Substitutions in a nanobody against a hemerythrin-like protein

An aspartate on a helix of the target, a hemerythrin-like domain-containing protein from Actinomycetes, met two loops of the starting nanobody at once, pairing with an arginine from CDR2 and forming a backbone hydrogen bond with CDR3. All structures here were predicted, and every change in binding was a computer model's judgment of an interface rather than a measurement.

Target sequence: MSESQTAPNPLLDELKWVHGMLRRDLAACRRLAADAARGAPAGEIREGLSRLRSQGPLFQLRTNCLAFCRFVHHHHGLEDAAVFPRVRRTAPHLAAAVDRLEADHRVVSDLLDEVEAAAGDLTGDAAAQARARLAAALDTLADHLLEHLDYEEDVLGPVFLTW

Starting nanobody: DVQLVESGGGLVQPGGSLRLSCAASGRTLIGHIVGWFRQAPGKEREFVVAIRGRRVASDAVSLEGRFTISRDNAKNTVYLQINSLRPEDTAVYYCASSDPSGKLGDVEESDFDYWGQGTLVTVSS

Modelled complex:
């Protein structure tokens, strides 16, 4: 059996794997946030059984959103520190594209901060407002992050194949 | 789940224009890949154009500058503007969307999870 040589590229494979996780995890957070925003109003939270159901999913939503935000910050930090400088050195014709990618990371960082703030408020007295705020923050984040991931793969994919 | 309803089709003269709409309900289209496909009589359904955010992916043949996709998040609607219509543009036009976890890239029909019923565009000869 001959080895089919789809040229393995660990950096491209890792990029695609991480971005796939980001897309899936963001979609999951958005689904949970939309469901929570349609869920019981604050008055129903005080009922024993209803409160248990409401608080359990809200704790999981908060935990998932905070973990997601931490992972995106880490991933972008590695790209800013290690990947983008190497692209600038080895493919200087892509400098403007790298400038765009770095600017996208700053926009995404601000949007992640808003998601973190809204998720932190899910367990407070204003939980109904926090649920709506979180859903809106996740939609805004998705509008920017998903476009950024698509663009980054288009820019970095061909470059990684030469590394 | 997402429900998609196309509208705006009809009978037009060659050289005319139409704007097709794809209105979604159930869930927001924000983050979804939304595409337009068309199926001419006796032919296989073919990809025309797709959008996520501000990024557009199109079939190079359809890019003669005649097809423009846009979105209006407030109305949860995606539009296809078709200009300089030709008889060969006669087809049923379908709107389709992919789960936000998908990637905008080389677009295949199998990448799309939700489909509208289609709207007929007829260009008189």
């Amino acid at each position: 059996m001959s080895e089919s040589q789809t040229a393995p590229n660990p950096l491209l494979d890792e990029l695609k794997w991480v971005h796939g996780m980001l897309r899936r995890d963001l979609a999951a957070c958005r689904r949970l946030a939309a469901d929570a925003a349609r869920g019981a109003p604050a008055g129903e939270i005080r009922e024993g059984l209803s409160r248990l159901r409401s608080q359990g999913p809200l704790f999981q939503l908060r935990t998932n959103c905070l973990a997601f935000c931490r992972f995106v910050h880490h991933h972008h930090g590695l790209e800013d520190a290690a990947v983008f400088p190497r692209v600038r050195r080895t493919a200087p014709h892509l400098a403007a594209a790298v400038d765009r990618l770095e600017a996208d990371h700053r926009v995404v960082s601000d949007l992640l901060d808003e998601v973190e703030a809204a998720a932190g408020d899910l367990t407070g007295d204003a939980a109904a407002q926090a649920r709506a705020r979180l859903a809106a923050a996740l939609d805004t984040l998705a509008d920017h992050l998903l476009e950024h991931l698509d663009y980054e793969e288009d820019v970095l994919g061909p470059v990684f194949l030469t590394w | 789940d997402v429900q998609l309803v196309e509208s705006g089709g009809g009978l037009v003269q060659p050289g005319g224009s139409l704007r097709l709409s794809c209105a979604a309900s159930g869930r927001t289209l924000i983050g979804h890949i939304v595409g337009w496909f068309r199926q001419a009589p006796g032919k296989e359904r073919e990809f025309v154009v797709a959008i996520r955010g501000r990024r557009v992916a199109s079939d190079a043949v359809s890019l003669e500058g005649r097809f423009t996709i846009s979105r209006d998040n407030a109305k949860n609607t995606v539009y296809l503007q078709i200009n300089s219509l030709r008889p060969e543009d006669t087809a049923v036009y379908y709107c389709a969307s992919s789960d936000p976890s998908g990637k905008l890239g080389d677009v295949e029909e199998s990448d799309f999870d939700y489909w509208g019923q289609g709207t007929l565009v007829t260009v008189s000869s």

Residues are numbered sequentially along each chain, without an antibody numbering scheme, which makes that aspartate Asp150. Each variant was built on and compared with the template, the best design up to that point.

1. Binder glycine 31 to arginine replaced a CDR1 residue that grazed the target's Arg30 and Leu146. The result was a predicted loss. No reliable complex emerged, perhaps because a long, positive side chain was crowded or repelled beside Arg30.

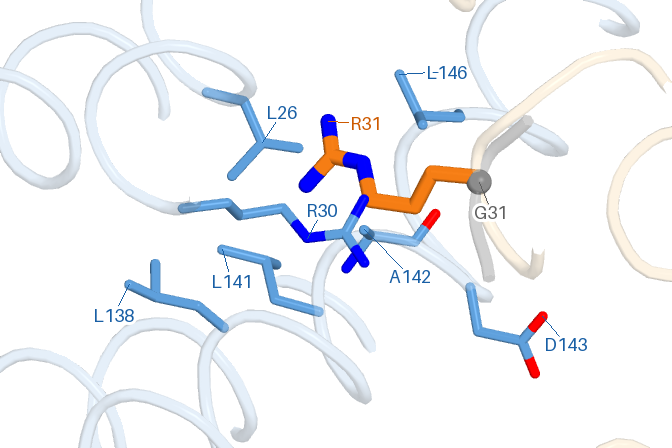
Glycine 31 (gray) to arginine (orange), overlaid on the template's pose, with target residues including Arg30, Asp143 and Leu146 in blue. Throughout, dashed lines are the polar contacts of just the one model drawn; the description keeps to bonds found in a majority of the models.

2. In CDR2, arginine 55 to glycine removed a side chain that lay against target Asp150 and Tyr151 and formed a salt bridge with Asp154. Predicted affinity decreased. The nanobody could not be placed with confidence, suggesting that this acidic patch needed its positive partner, although glycine may also have loosened the loop.

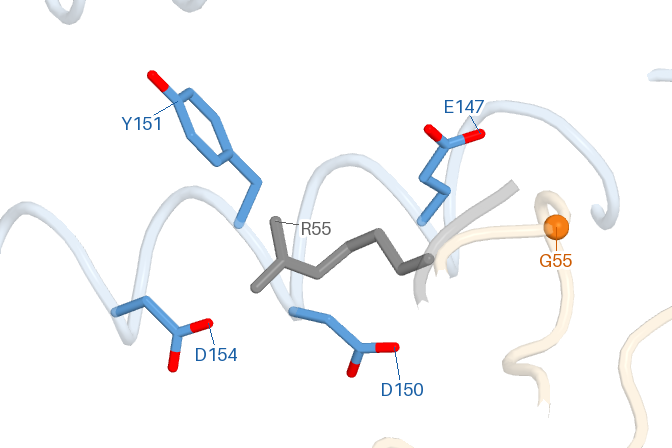
Arginine 55 to glycine on the template's pose, near target Asp150, Tyr151 and Asp154.

3. Serine 101 to threonine was combined with glycine 105 to serine in CDR3. Ser101 had rested on target Arg23 and Arg24, while Gly105 had no lasting contact. The pair was predicted to be harmless but no improvement, and was not kept. Thr101 retained Arg24 and Ser105 brushed Asp154. Binder Leu104 lost its hydrogen bond to Asp150, and binder Lys103 gave up packing against Arg23 and Glu153 while approaching the target's like-charged Lys16. These shifts did not explain the unchanged prediction.

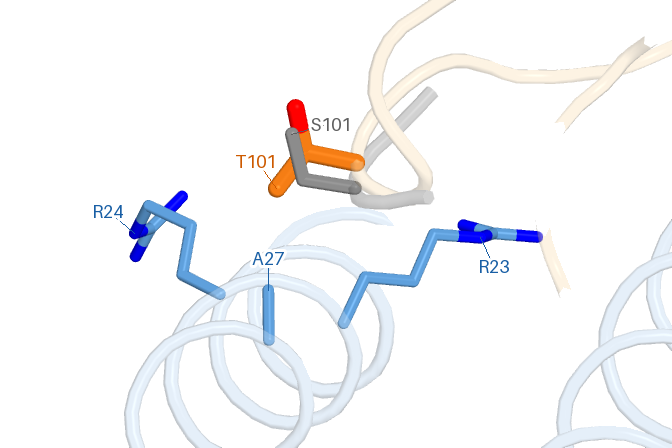
Serine 101 to threonine beside target Arg23, Arg24 and Ala27.

4. Serine 101 to threonine, beside target Arg23 and Arg24, was next paired with aspartate 99 to glutamate, which lengthened the binder's salt-bridge partner for target Arg31. This variant was expected to be a weaker binder. Its placement was uncertain. Since the charge was conserved, side-chain length or loop shape may have mattered.

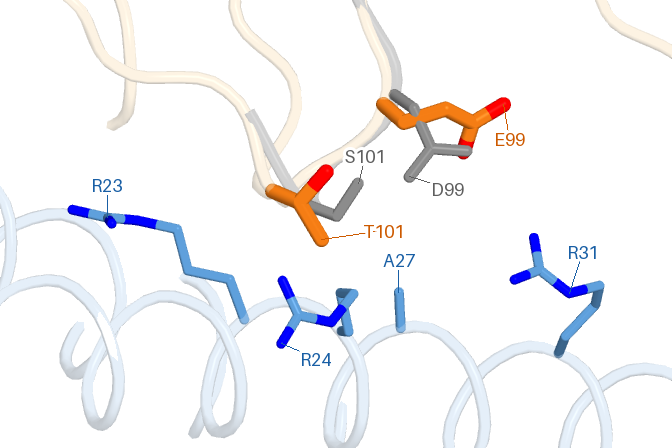
Serine 101 to threonine and aspartate 99 to glutamate on the template's pose, near target Arg23, Arg24 and Arg31.

5. Aspartate 99 to tryptophan exchanged that same partner of target Arg31 for a large aromatic residue. The substitution was predicted to diminish binding. No dependable arrangement was found, and together with the glutamate variant, this hinted that the position had little room for a longer side chain.

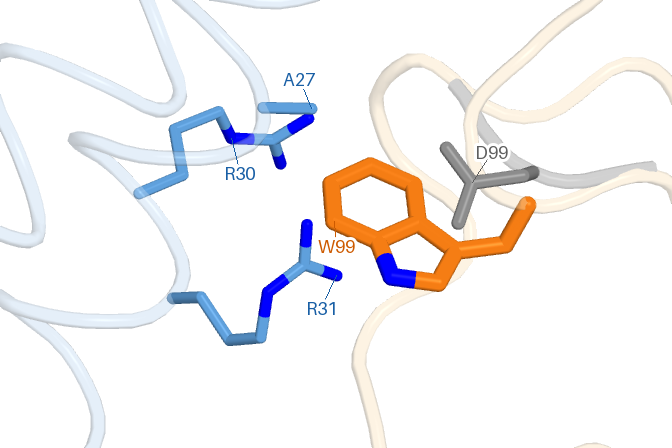
Aspartate 99 to tryptophan on the template's pose, near target Ala27, Arg30 and Arg31.

6. Arginine 54 to leucine and leucine 104 to aspartate altered two binder loops. Arg54 had formed a salt bridge with target Glu147, and Leu104 had lain against Asp150, making the backbone hydrogen bond. The combination was predicted to be harmful, and it left the interface unresolved. Either losing a charge pair or setting one carboxylate beside another could have been responsible.

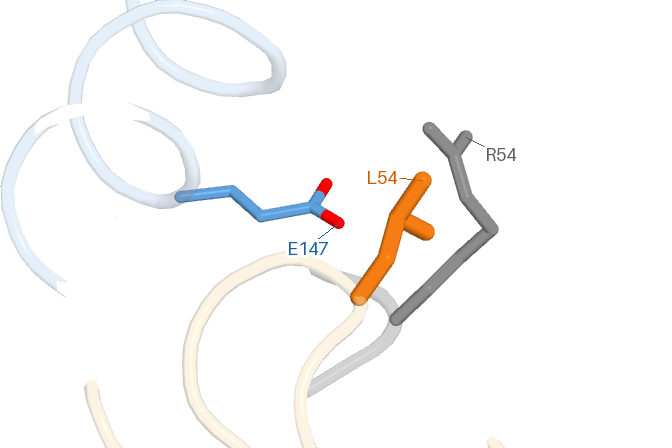
Arginine 54 to leucine on the template's pose, facing target Glu147.

7. Arginine 52 to lysine came with serine 101 to arginine. Binder Arg52 had paired with target Asp150 and leaned on Leu146, close to the like-charged Arg23, while Ser101 had touched Arg23 and Arg24. A predicted loss followed, with no trustworthy complex. Lysine lacks arginine's broad hydrogen-bonding group, and Arg101 would have faced two positive residues, so both were plausible causes.

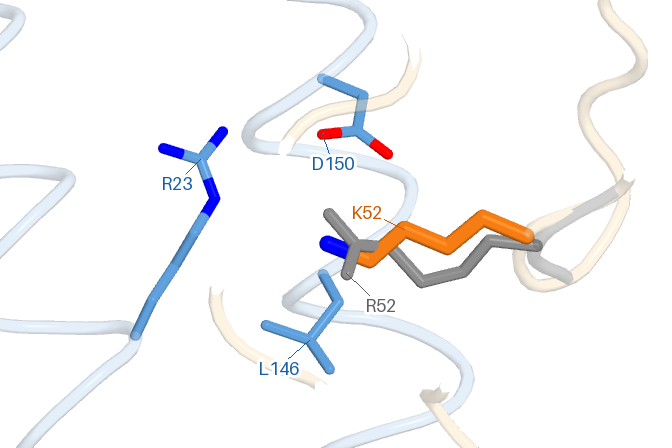
Arginine 52 to lysine on the template's pose, near target Arg23, Leu146 and Asp150.

8. Serine 98 to alanine, at a CDR3 position without steady target contact, accompanied serine 101 to threonine beside target Arg23 and Arg24. The pair gave a large predicted gain and became the template. Ala98 made no steady contact either, Thr101 rested on Arg24, and binder Lys103 lost its salt bridge to Glu153, so the contacts did not account for the gain. Alanine may have helped shape the loop, but neither substitution was tested alone.

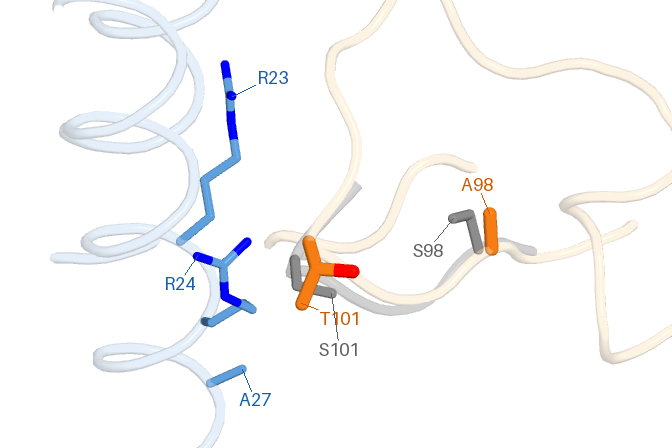
Serine 101 to threonine and serine 98 to alanine, with target Arg23, Arg24 and Ala27.

9. Threonine 28 to valine and glycine 53 to tyrosine changed two lightly engaged binder residues, the first skimming target Arg30 and Asp139, the second Asp143 and Glu147. Predicted affinity decreased sharply. No convincing fit remained, possibly because a tyrosine ring could not be accommodated so near the helix.

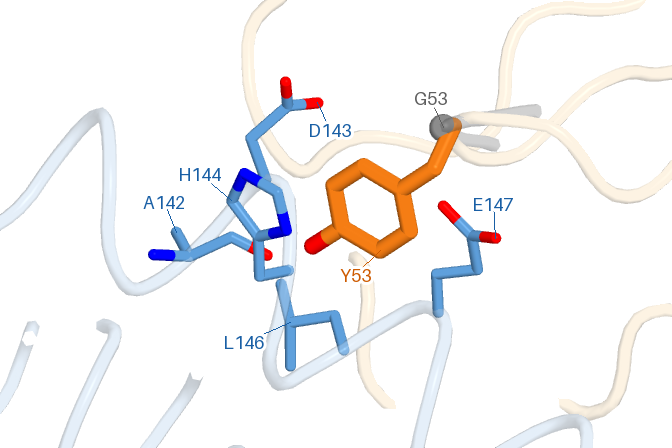
Glycine 53 to tyrosine on the template's pose, near target Asp143, Leu146 and Glu147.

10. Arginine 54 to glutamine was joined by proline 100 to tyrosine. Binder Arg54 had held target Glu147 through packing, a salt bridge and a backbone hydrogen bond, while Pro100 had grazed Arg23, Ala27 and Leu146. The variant was expected to be a much weaker binder and had no well-defined position. As in variant 6, Glu147 lost its positive partner, though replacing a rigid proline could also have reshaped CDR3.

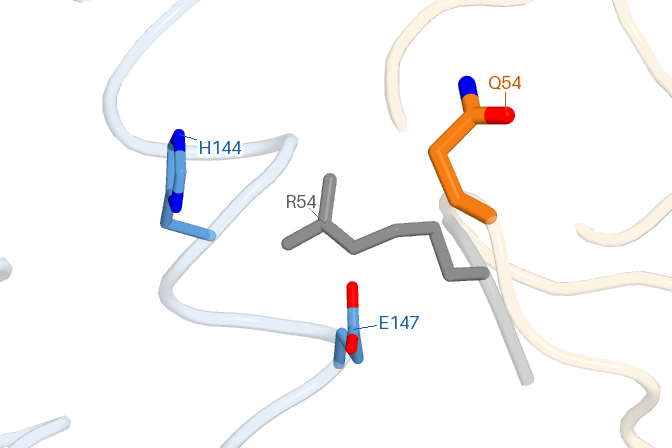
Arginine 54 to glutamine on the template's pose, near target His144 and Glu147.

11. Glycine 53 to lysine and threonine 101 to tryptophan enlarged one binder residue that brushed target Asp143 and Glu147 and another that lay on Arg24. The predicted loss was large, and the new contacts could not be established. Lysine's charge should have suited its acidic neighbours, so bulk at one or both positions was the likelier problem.

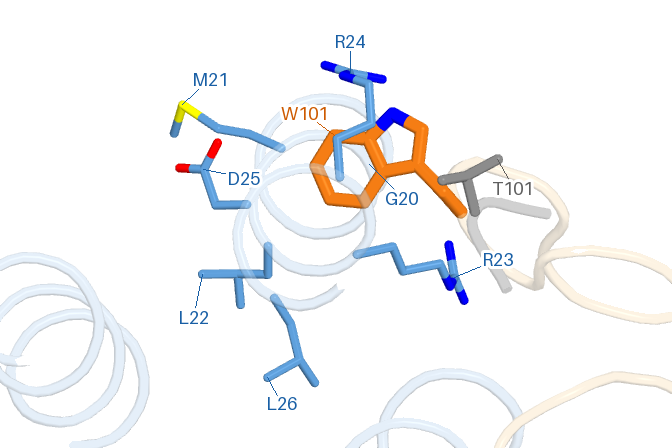
Threonine 101 to tryptophan on the template's pose, beside target Gly20 through Leu26.

12. Arginine 52 to glutamate reversed the binder charge facing target Asp150 and Leu146, while proline 100 to alanine trimmed a light contact with Arg23, Ala27 and Leu146. Together they were predicted to diminish binding greatly. No credible complex was obtained, consistent with repulsion between Glu52 and Asp150, although a more flexible CDR3 may have contributed.

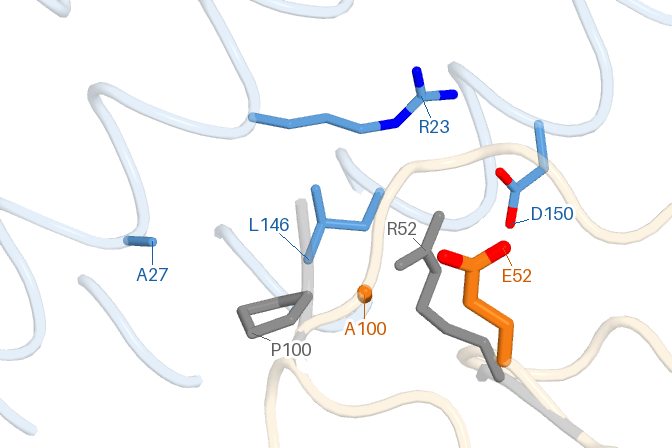
Arginine 52 to glutamate and proline 100 to alanine on the template's pose, near target Arg23, Leu146 and Asp150.

13. Isoleucine 30 to methionine was paired with arginine 52 to glutamine, which neutralized the partner of Asp150. Binder Ile30 had lain across target Asp139 and Asp143, with a backbone hydrogen bond to Arg30. Predicted affinity decreased steeply, and the binding mode was unclear. Glutamine cannot form a salt bridge, which offered one explanation, but methionine's share was unknown.

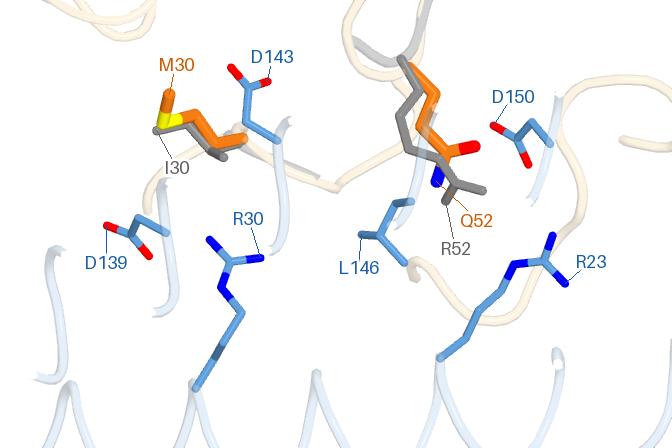
Isoleucine 30 to methionine and arginine 52 to glutamine on the template's pose, near target Arg30, Asp143 and Asp150.

14. Isoleucine 30 to tyrosine changed only the CDR1 residue touching target Arg30, Asp139 and Asp143. It was predicted to be harmful. Yet Tyr30 kept those contacts, binder Gly31 gained a backbone hydrogen bond to Asp143, and Thr101 reached target Arg23. The added contacts left the loss unexplained.

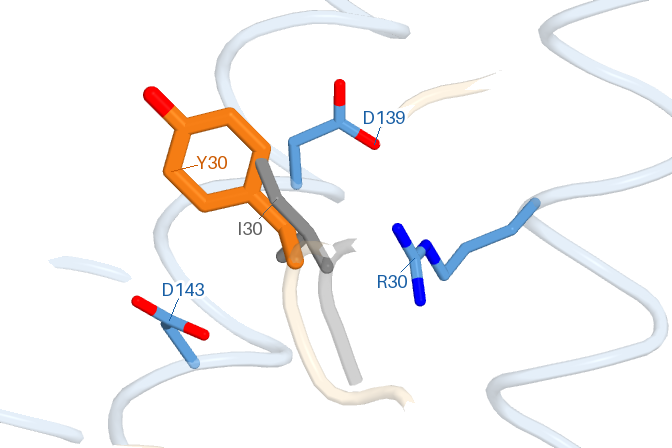
Isoleucine 30 to tyrosine beside target Arg30, Asp139 and Asp143.

15. Lysine 103 to serine shortened a CDR3 side chain that lay along target Glu153 and paired with Asp154. The substitution was predicted to boost binding and was carried forward. Ser103 formed hydrogen bonds with target Arg23 and Glu153, and binder Asp106 gained a salt bridge to Lys16. A small, neutral hydroxyl probably suited this region of mixed charge better than a long cation.

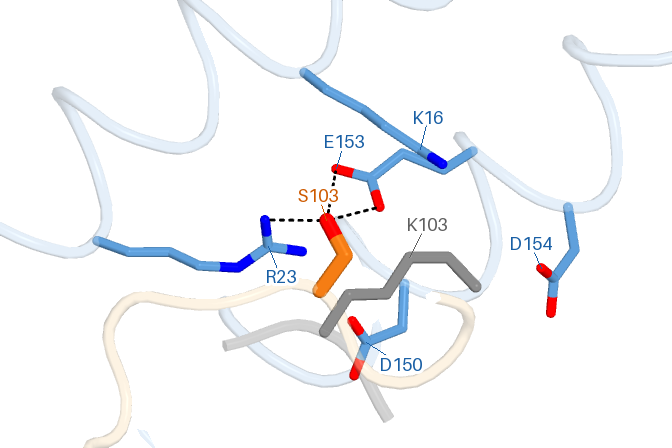
Lysine 103 to serine among target Lys16, Arg23, Glu153 and Asp154.

16. Valine 56 to isoleucine and aspartate 99 to proline affected binder residues that had no persistent target contact in this template. A large predicted loss resulted, without a reliable model of the complex. An indirect effect on loop shape was possible, but the contacts gave no explanation.

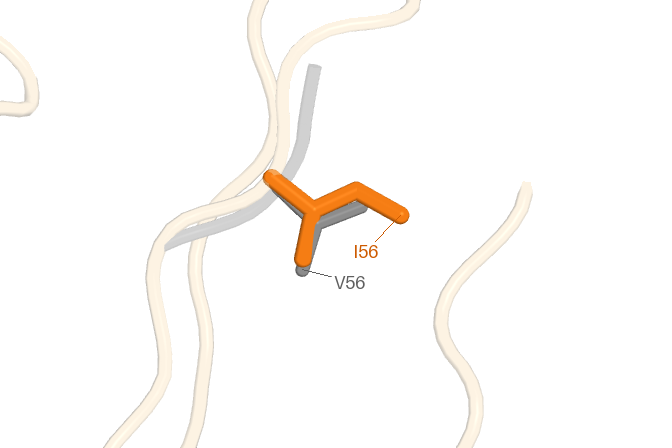
Valine 56 to isoleucine on the template's pose, with no target residue close enough to draw.

17. Isoleucine 30 to proline and arginine 52 to threonine revisited the binder residues holding target Arg30, Asp139 and Asp143 on one side and Leu146 and Asp150 on the other. The pair was predicted to be very harmful and produced no settled interface. Proline may have distorted the CDR1 backbone, and threonine lacked the reach and charge to replace Arg52.

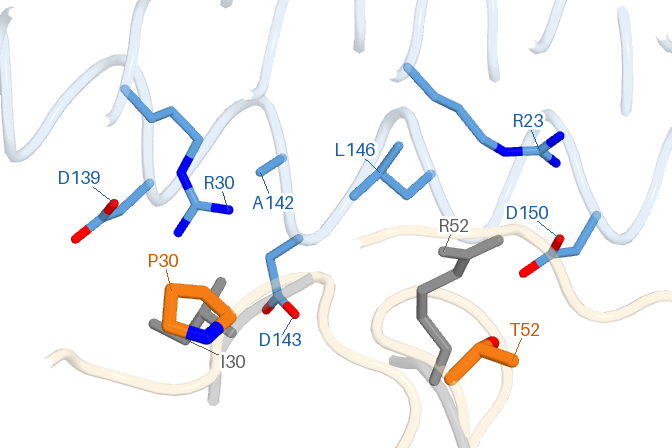
Isoleucine 30 to proline and arginine 52 to threonine on the template's pose, near target Arg30, Asp143 and Asp150.

18. Aspartate 99 to proline was combined with glycine 102 to leucine. Binder Asp99 had no steady partner, while Gly102 made a backbone hydrogen bond to target Arg23. Predicted affinity increased, and both substitutions were kept. Pro99 made no lasting contact, Leu102 only brushed Arg23, and binder Ser103 lost its hydrogen bond to that arginine. The contacts did not explain the gain, though a stiffer CDR3 might. Pro99 was evidently acceptable here, so the loss in variant 16 may have reflected Ile56 or that particular pairing.

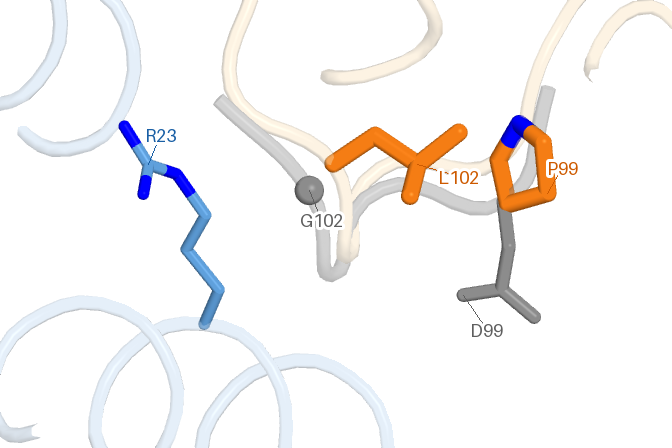
Glycine 102 to leucine and aspartate 99 to proline, with target Arg23.

Variant 18 was the best design overall and was expected to be a much stronger binder than the starting nanobody. It carried Ala98, Pro99, Thr101, Leu102 and Ser103, all in CDR3.

Final nanobody: DVQLVESGGGLVQPGGSLRLSCAASGRTLIGHIVGWFRQAPGKEREFVVAIRGRRVASDAVSLEGRFTISRDNAKNTVYLQINSLRPEDTAVYYCASAPPTLSLGDVEESDFDYWGQGTLVTVSS

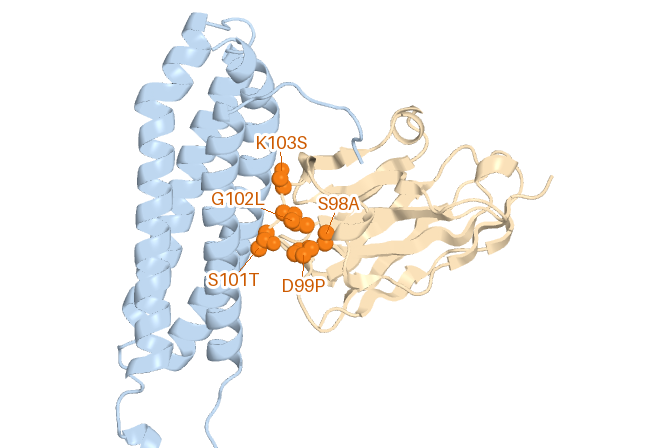
The final complex, with the target pale blue, the binder pale orange and the substituted side chains as orange spheres.

The predictions favored a binder that met the target's acidic helix with arginines: Arg52 at Asp150, Arg54 at Glu147, Arg55 at Asp154 and framework Arg71 at Asp143. Every variant replacing one of the first three gave a predicted loss, although only Arg55 was changed alone and Arg71 was never varied. Binder Ile30 was preferred to tyrosine against Asp139 and Asp143, and Leu104 supplied packing and a backbone hydrogen bond at Asp150. In the final model, binder Phe37, Phe47, Val107, Glu108 and Phe112 also gathered around the target's terminal Met1, a contact that no substitution probed.

Toward the target's basic residues, the predictions favored small polar side chains, with Thr101 on Arg24 and Ser103 bonded to nearby Glu153, while acidic Asp106 paired with Lys16. Binder Ala98, Pro99 and Leu102 accompanied predicted gains with little or no contact, perhaps by shaping CDR3. The predictions argued against removing the CDR2 arginines, facing Asp150 with an acidic residue, or placing large side chains at binder positions 31, 53, 99 and 101, though much of that evidence came from paired substitutions.